Q: The target is the acyl carrier protein from Actinomadura.

Its sequence is: MNTDIDLMVAQIVEEVAGAPRDEVTPEKHLMQDLDVDSLGVVEIGAAIFDRFDVEIDDDELKDIRTVGDVTELIRRRVTARAATS

The starting minibinder is: SRREIIELIDFVLGDVKISDRVYKYAVLFSYLLSRYVGLERIEEILREIKELLRDYGGEASDEEQLVFVKEFLREKAEEIREEIEEEERRRR

Computed backbone of the complex, before any changes:
């Protein structure tokens, strides 16, 4: 579970910013370390919906700074969905 | 506002047959993009998506439609980034 989410997020960041996916680790800052700009964060948000069926709100998007923030958000939303199904 | 984005998308894309997934993707992307551009620019982008889907959507599967929309929106994000950078350079 965690490994699959981590891999899929790394693929998304690679597609958006061109960073090699083995450089996309949880402590990396999307904008400062991986060259994801503000529009890149928008692209990542939309891609997360595409891959995980998770709709990120504007407030949640503002709180995302690192790769770890992204994977944690996805994990929480996927876990909450499973608990209610 | 998100309501304004939804109303705009319904107005522009309401007569095009698109999947719920493509619709929701367009809503989310446009809503998030509205942090950086005005509704007039978003309307322009949506009208281009409409023409894209009219030209290719009738022959495309739901998954192919989503690919076309994602690729188009990615190109527009690149254009918008360049516009912001050029504007900032001009002001200096």
């Amino acid at each position: 579970m965690n490994t699959d989410i981590d891999l899929m997020v790394a693929q998304i960041v690679e597609e958006v910013a061109g960073a090699p996916r083995d450089e996309v680790t949880p402590e990396k800052h999307l904008m400062q370390d991986l060259d994801v700009d503000s529009l890149g964060v928008v692209e990542i948000g939309a891609a997360i919906f595409d891959r995980f069926d998770v709709e990120i709100d504007d407030d949640e998007l503002k709180d995302i700074r690192t790769v770890g923030d992204v994977t944690e958000l996805i994990r929480r939303r996927v876990t909450a969905r499973a608990a209610t199904s | 506002s998100r309501r304004e984005i939804i109303e705009l998308i319904d107005f522009v894309l309401g007569d095009v047959k698109i999947s719920d997934r493509v619709y929701k993707y367009a809503v989310l992307f446009s809503y998030l993009l509205s942090r950086y551009v005005g509704l007039e620019r978003i309307e322009e982008i949506l009208r281009e998506i409409k023409e894209l889907l009219r030209d290719y959507g009738g022959e495309a599967s739901d998954e192919e439609q989503l690919v076309f929309v994602k690729e188009f929106l990615r190109e527009k994000a690149e254009e918008i980034r360049e516009e912001i950078e050029e504007e900032e350079r001009r002001r200096r």

A: All the structures and outcomes here come from computation rather than measurement.

Q: Assume the first round introduces Arg21Glu into the binder. Is binding to the target predicted to drop?

A: Yes, it is predicted to drop. Arg21, on the binder's helix 2, forms a salt bridge with target Asp50 and a hydrogen bond to its backbone. With glutamate, the binder cannot be placed reliably on the target, plausibly because an attraction between opposite charges becomes a repulsion. The starting design stays.

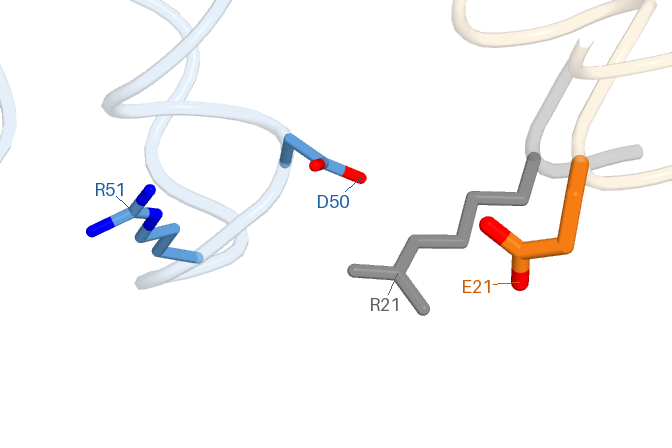
Arg21Glu is shown near target Asp50 and Arg51, with the old side chain gray, the new one orange and target residues blue. The close-ups each come from a single predicted structure, whose polar contacts are dashed; some don't hold up in repeat predictions, and the text doesn't count them.

Q: Does Tyr36Ile weaken or strengthen the association with the target?

A: It strengthens the predicted association. Tyr36 on binder helix 2 rests against target Ser38, Leu39 and Val42, while isoleucine touches only Ser38 and Leu39. The contacts alone don't explain the gain, though a compact, nonpolar side chain may fit better beside that leucine. This becomes the best design so far.

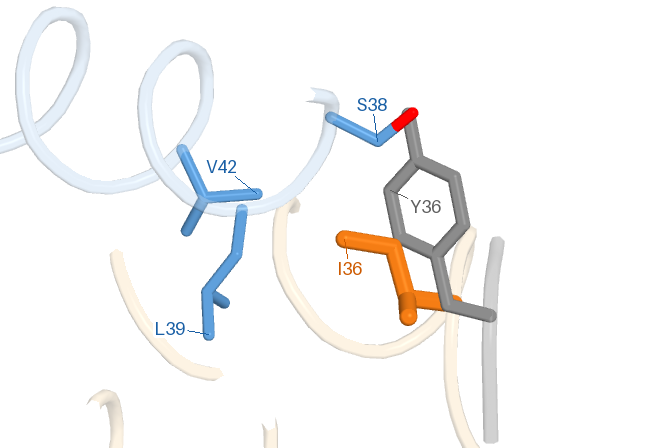
Tyr36Ile is shown with target Ser38, Leu39 and Val42.

Q: Is binding lower or higher after adding Ile9Val and Tyr31Arg?

A: Predicted binding is higher. Binder position 9, in helix 1, has no stable target contact with either side chain. On helix 2, Tyr31 leans on target Asp58 and hydrogen-bonds to it, whereas arginine forms a salt bridge. Meanwhile, binder Arg35 loses its packing and salt bridge with that aspartate, and binder Leu32 leaves target Leu61. The new charge pair may drive the gain, but neither mutation is tested alone. Both carry forward.

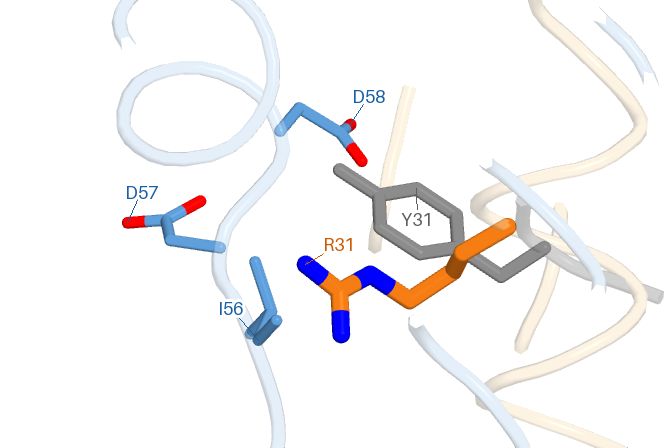
Tyr31Arg is shown with target Ile56, Asp57 and Asp58.

Q: Is the Glu40Asp version a better binder than the best design so far?

A: No, they are predicted to be on par. Neither acid at this site in binder helix 3 keeps contact with the target, so shortening the side chain probably matters little. Glu40 stays.

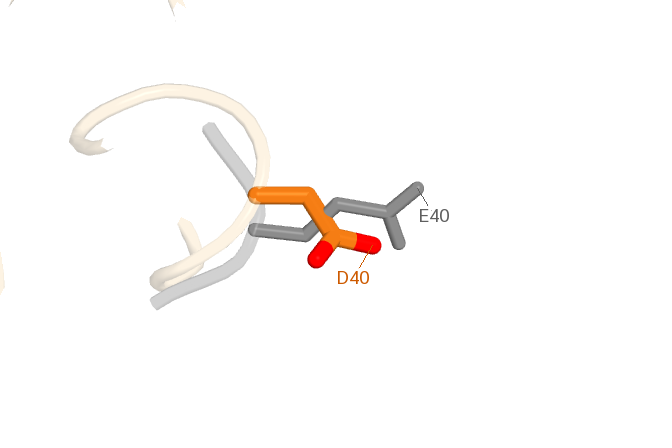
Glu40Asp is shown with no target residue near enough to draw.

Q: Would Tyr25Val together with Arg81Phe strengthen the binder's grip?

A: No, the predicted grip is far weaker. Tyr25 on binder helix 2 lies against target Ala46 and Phe49. Arg81 on binder helix 4 forms salt bridges with target Asp37 and Glu43 and touches Leu39. The variant has no dependable bound arrangement. Lost aromatic packing, lost charge pairing or both could be responsible, and neither mutation is kept.

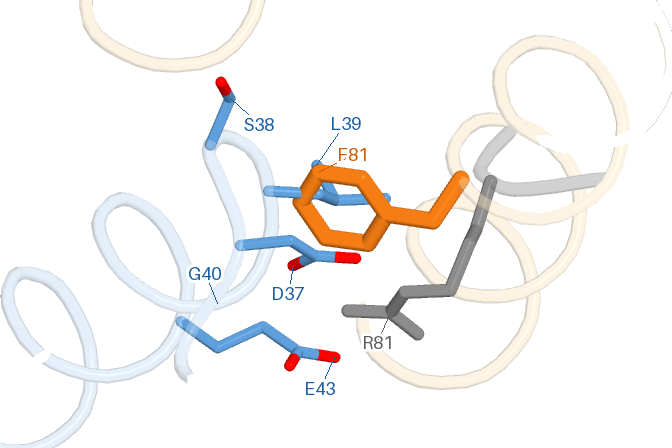
Arg81Phe is overlaid on the earlier design's pose beside target Asp37, Ser38, Leu39, Gly40 and Glu43.

Q: Suppose the next round brings Phe29Ile and Lys70Ile. Is binding predicted to drop?

A: Yes, a drop is predicted. On binder helix 2, Phe29 touches target Val42, while isoleucine meets Ala46 instead. On binder helix 4, Ile70 still lies against target Asp50 but cannot form lysine's salt bridge. Binder Lys24 and Leu33 gain contacts with target Glu55 and Val42, respectively, apparently without making up the difference. Either mutation could be at fault, and both are dropped.

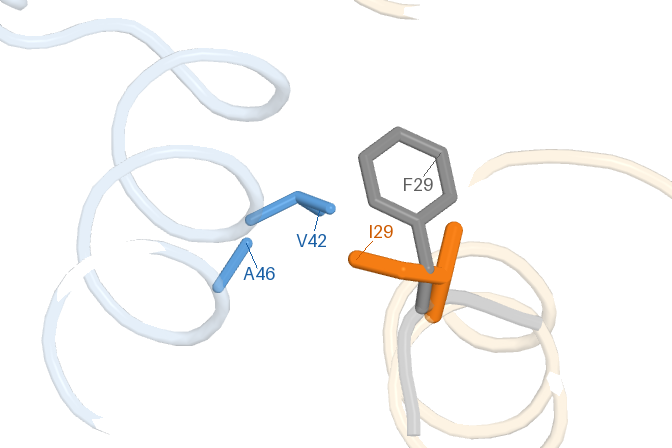
Phe29Ile is shown with target Val42 and Ala46.

Q: Does combining Arg31Gln and Leu33Phe weaken or strengthen the association?

A: It greatly weakens the modelled association. Binder position 31 trades its salt bridge with target Asp58 for packing against Asp57. On helix 2, Leu33 only grazes target Leu39 and Val42, while phenylalanine presses on both. Binder Leu32 regains target Leu61, and binder Arg35 regains target Asp58, but binder Phe29 and Ile80 lose target Val42 and Leu39, respectively. The ring may displace its neighbours, though this round cannot separate the mutations. Neither is kept.

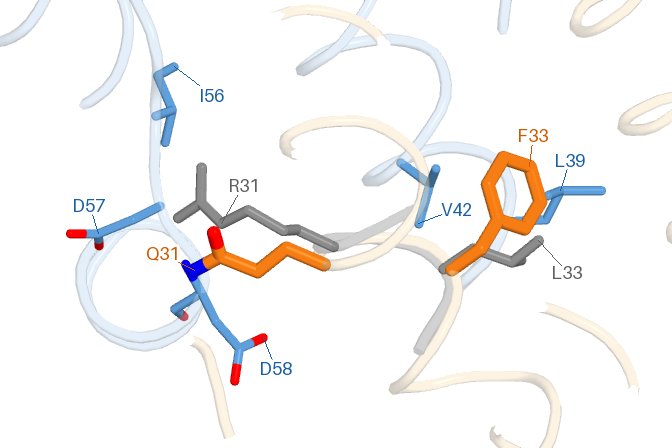
Arg31Gln and Leu33Phe are shown with target Leu39, Val42, Ile56, Asp57 and Asp58.

Q: Is binding lower or higher after Arg74Phe and Ala77Asn?

A: Neither; it is predicted to be essentially the same. On binder helix 4, Phe74 settles against target Glu43, which arginine hardly reaches. Asn77 keeps alanine's packing against target Leu39 and Glu43, adding hydrogen bonds to Glu43 and the Leu39 backbone. However, binder Arg81 loses its salt bridge to that glutamate, so gains and losses may cancel. The pair is set aside.

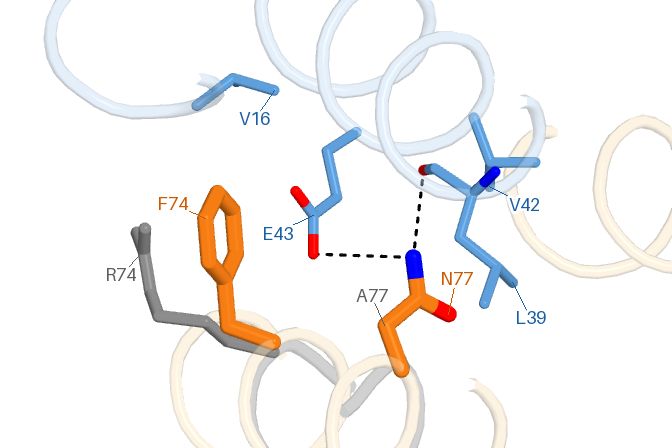
Arg74Phe and Ala77Asn are shown with target Val16, Leu39, Val42 and Glu43.

Q: Does Lys70His make a better binder than the best design so far?

A: No, it is predicted to be a poorer one. Binder Lys70 lies against target Asp50 and forms a salt bridge, while histidine scarcely reaches it. Being shorter and mostly uncharged, histidine is probably a poor substitute, even though binder Leu32 regains target Leu61. Lysine stays.

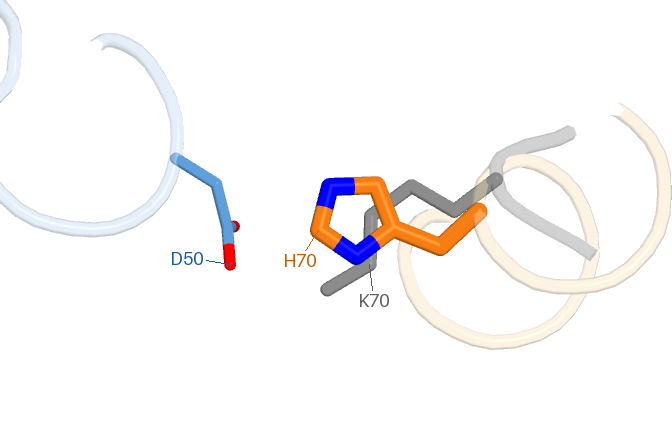
Lys70His is shown with target Asp50.

Q: Would Arg81Glu tighten the binder's hold?

A: No, it loosens the predicted hold. Binder Arg81 pairs with target Asp37 and Glu43 and touches Leu39. Glutamate gives up those contacts and puts a negative charge near Asp37, which likely repels it. The salt bridge from binder Arg31 to target Asp58 also disappears. Arg81 stays.

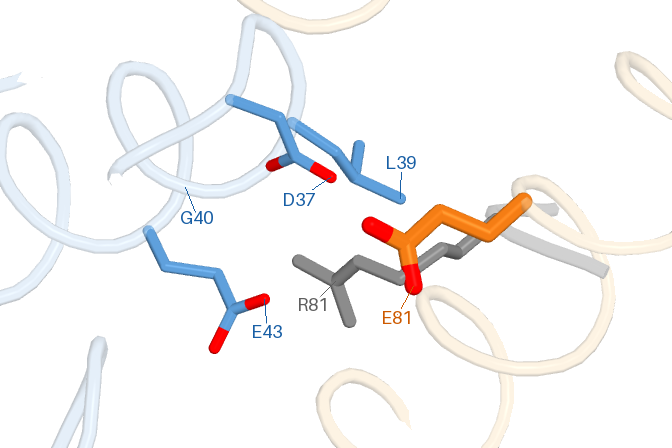
Arg81Glu is shown with target Asp37, Leu39, Gly40 and Glu43.

Q: Assume Ile80Met is introduced. Is binding predicted to fall?

A: No, it is predicted to stay level. Both side chains reach from binder helix 4 to target Leu39, suggesting that either hydrophobic residue can do the job. Ile80 is retained.

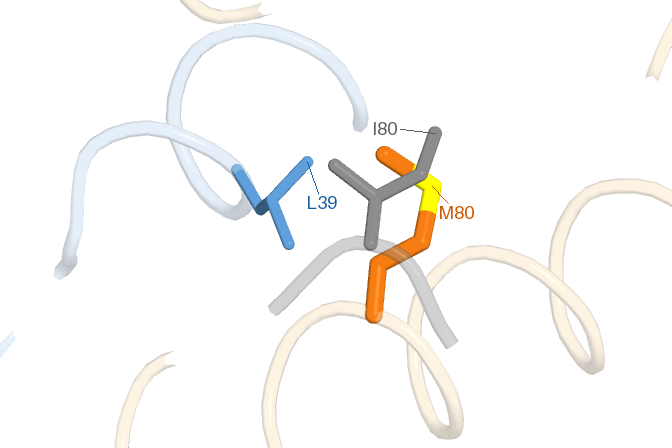
Ile80Met is shown with target Leu39.

Q: Does the Leu32Phe variant weaken or strengthen the association?

A: It weakens the computed association. Leu32 on binder helix 2 sits against target Val42 and Gly45. Phenylalanine keeps both and also reaches target Ile56 and Leu61, so lost contacts don't explain the result. The larger, rigid ring may fit awkwardly despite touching more of the target. Leucine stays.

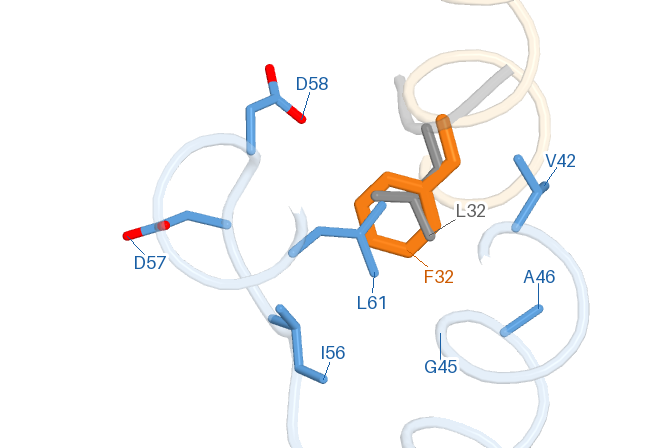
Leu32Phe is shown with target residues including Val42, Gly45, Ile56 and Leu61.

Q: Is binding lower or higher after Lys70Asn?

A: It is predicted to be lower. Asparagine only brushes target Asp50, losing lysine's packing and salt bridge. As with histidine and isoleucine, the charge pair is missing, which suggests that this binder position needs both reach and positive charge. Lys70 remains.

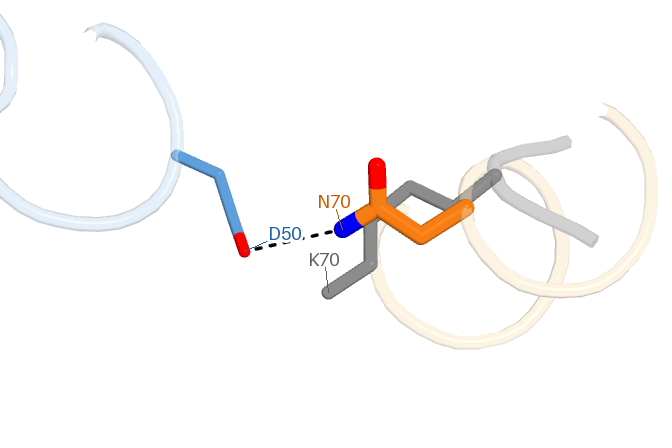
Lys70Asn is shown with target Asp50.

Q: Is the Arg2Lys version better than the best design so far?

A: No, their predicted binding is comparable. Arg2 on binder helix 1 makes only marginal contact with target Glu55, and lysine makes no lasting contact, so there seems little to lose. Arg2 stays.

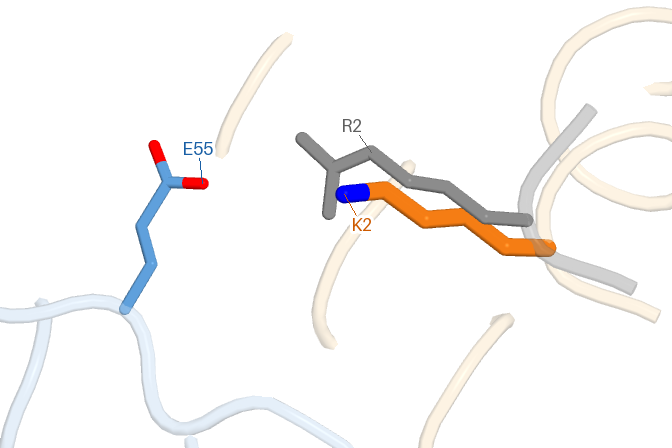
Arg2Lys is shown with target Glu55.

Q: Would Phe29Arg strengthen the grip?

A: No, it is expected to weaken it. Binder Phe29 covers target Val42, whereas arginine touches Ala46 and forms a salt bridge with Glu43. Binder Leu33 picks up the valine, but binder Ala77 loses its packing against that glutamate and Arg81 loses its bridge to it. The new charge pair seems merely to replace an existing one, at the cost of a hydrophobic ring. Phe29 stays.

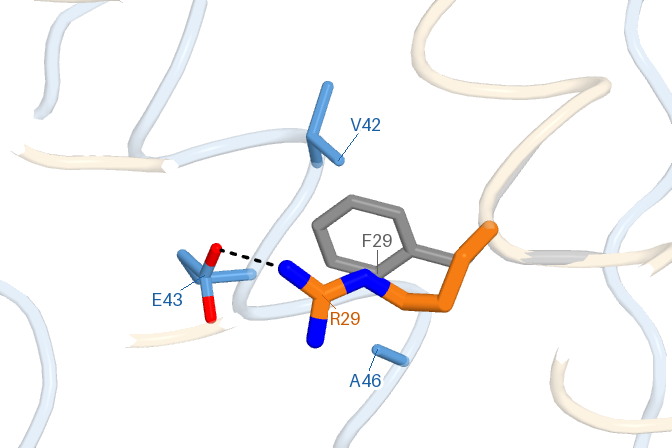
Phe29Arg is shown with target Val42, Glu43 and Ala46.

Q: Suppose Leu66Phe is introduced. Is binding predicted to drop?

A: No, it is predicted to rise. Leu66 on binder helix 4 hardly reaches target Asp50, while phenylalanine rests against both Phe49 and Asp50. The larger ring probably fills open space beside the target's own aromatic side chain. This becomes the best design so far.

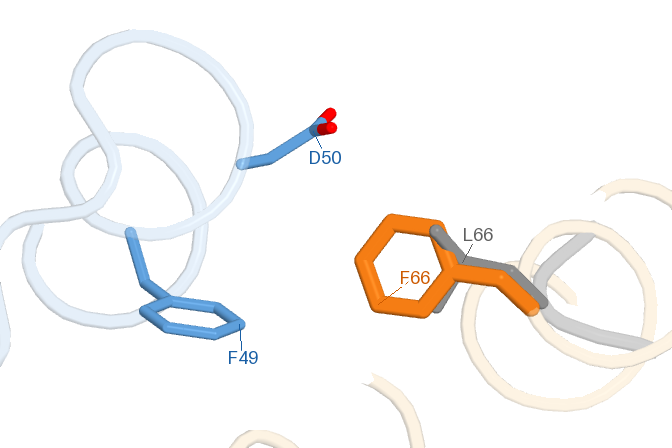
Leu66Phe is shown with target Phe49 and Asp50.

Q: Does adding Leu33Phe alone weaken or strengthen the association?

A: It sharply weakens the predicted association. Phenylalanine again presses on target Leu39 and Val42, which leucine only skims. Binder Ile36 gains that valine, but Phe29 loses it, and binder Arg31 loses its salt bridge to target Asp58 and its hydrogen bond to the Ile56 backbone. Here the mutation is harmful by itself, perhaps because its bulk shifts helix 2 against the target. Leu33 stays.

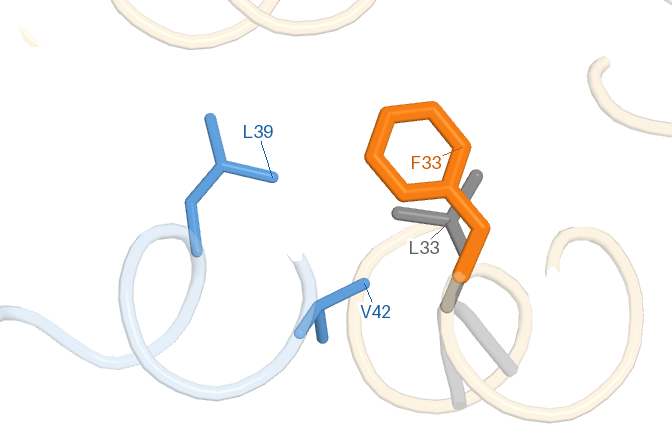
Leu33Phe is shown with target Leu39 and Val42.

Q: Is binding lower or higher after Ala77Gly?

A: Neither; the prediction is about the same. The methyl group of binder Ala77 meets target Leu39 and Glu43, and glycine leaves only faint contact. That packing apparently contributes little. Alanine is retained.

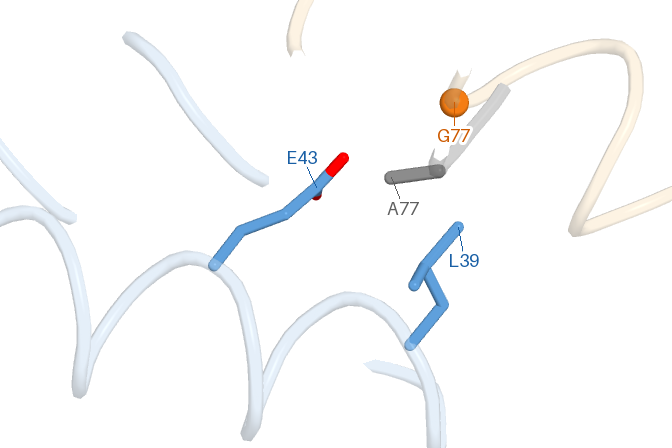
Ala77Gly is shown with target Leu39 and Glu43.

Q: Would Ile84Leu strengthen the binder's hold?

A: No, predicted binding stays roughly where it is. Neither side chain at this site on binder helix 4 engages the target consistently, which probably explains the indifference. Ile84 stays.

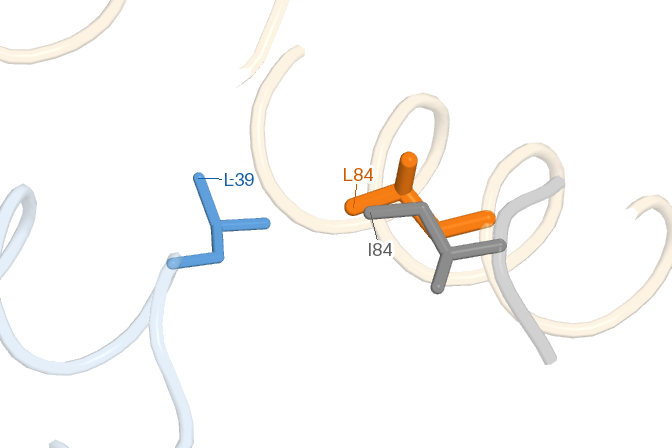
Ile84Leu is shown with target Leu39.

Q: Which design is best overall?

A: The one carrying Ile9Val, Tyr31Arg, Tyr36Ile and Leu66Phe. It is predicted to bind far better than the start, and its interface is modelled with confidence.

Its sequence is: SRREIIELVDFVLGDVKISDRVYKYAVLFSRLLSRIVGLERIEEILREIKELLRDYGGEASDEEQFVFVKEFLREKAEEIREEIEEEERRRR

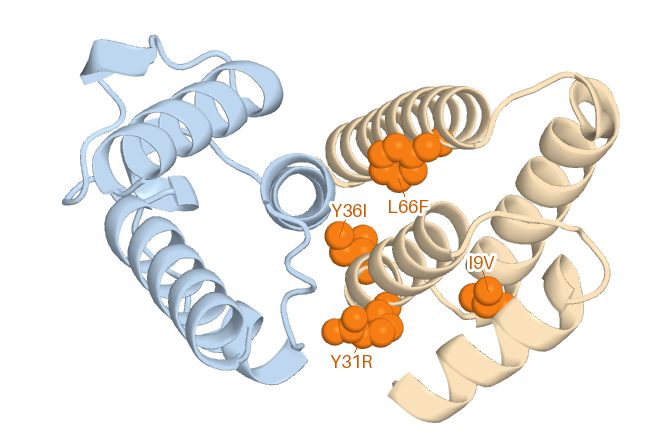
The whole complex shows the target in pale blue, the binder in pale orange and side chains that differ from the start as orange spheres.

Q: What does this target want from a binder?

A: The predictions favor hydrophobic packing from binder helices 2 and 4 along target Leu39, Val42, Ala46 and Phe49. On the binder, that means isoleucine at 36, isoleucine or methionine at 80, leucine at 32, and phenylalanine at 29 and 66. Binder Lys24, Tyr25 and Leu28 also surround target Phe49, though none is tested alone.

Around that strip, they favor long, positive side chains facing the target's acids: binder Arg21 and Lys70 for target Asp50, binder Arg81 for target Asp37 and Glu43, and probably binder Arg31 for target Asp58.

The mutations tried at binder positions 2, 40, 74, 77 and 84 make little predicted difference. The changes to avoid, by these predictions, are glutamate at 21 or 81, shorter neutral residues at 70, arginine at 29, and a bulky ring at 32 or especially 33.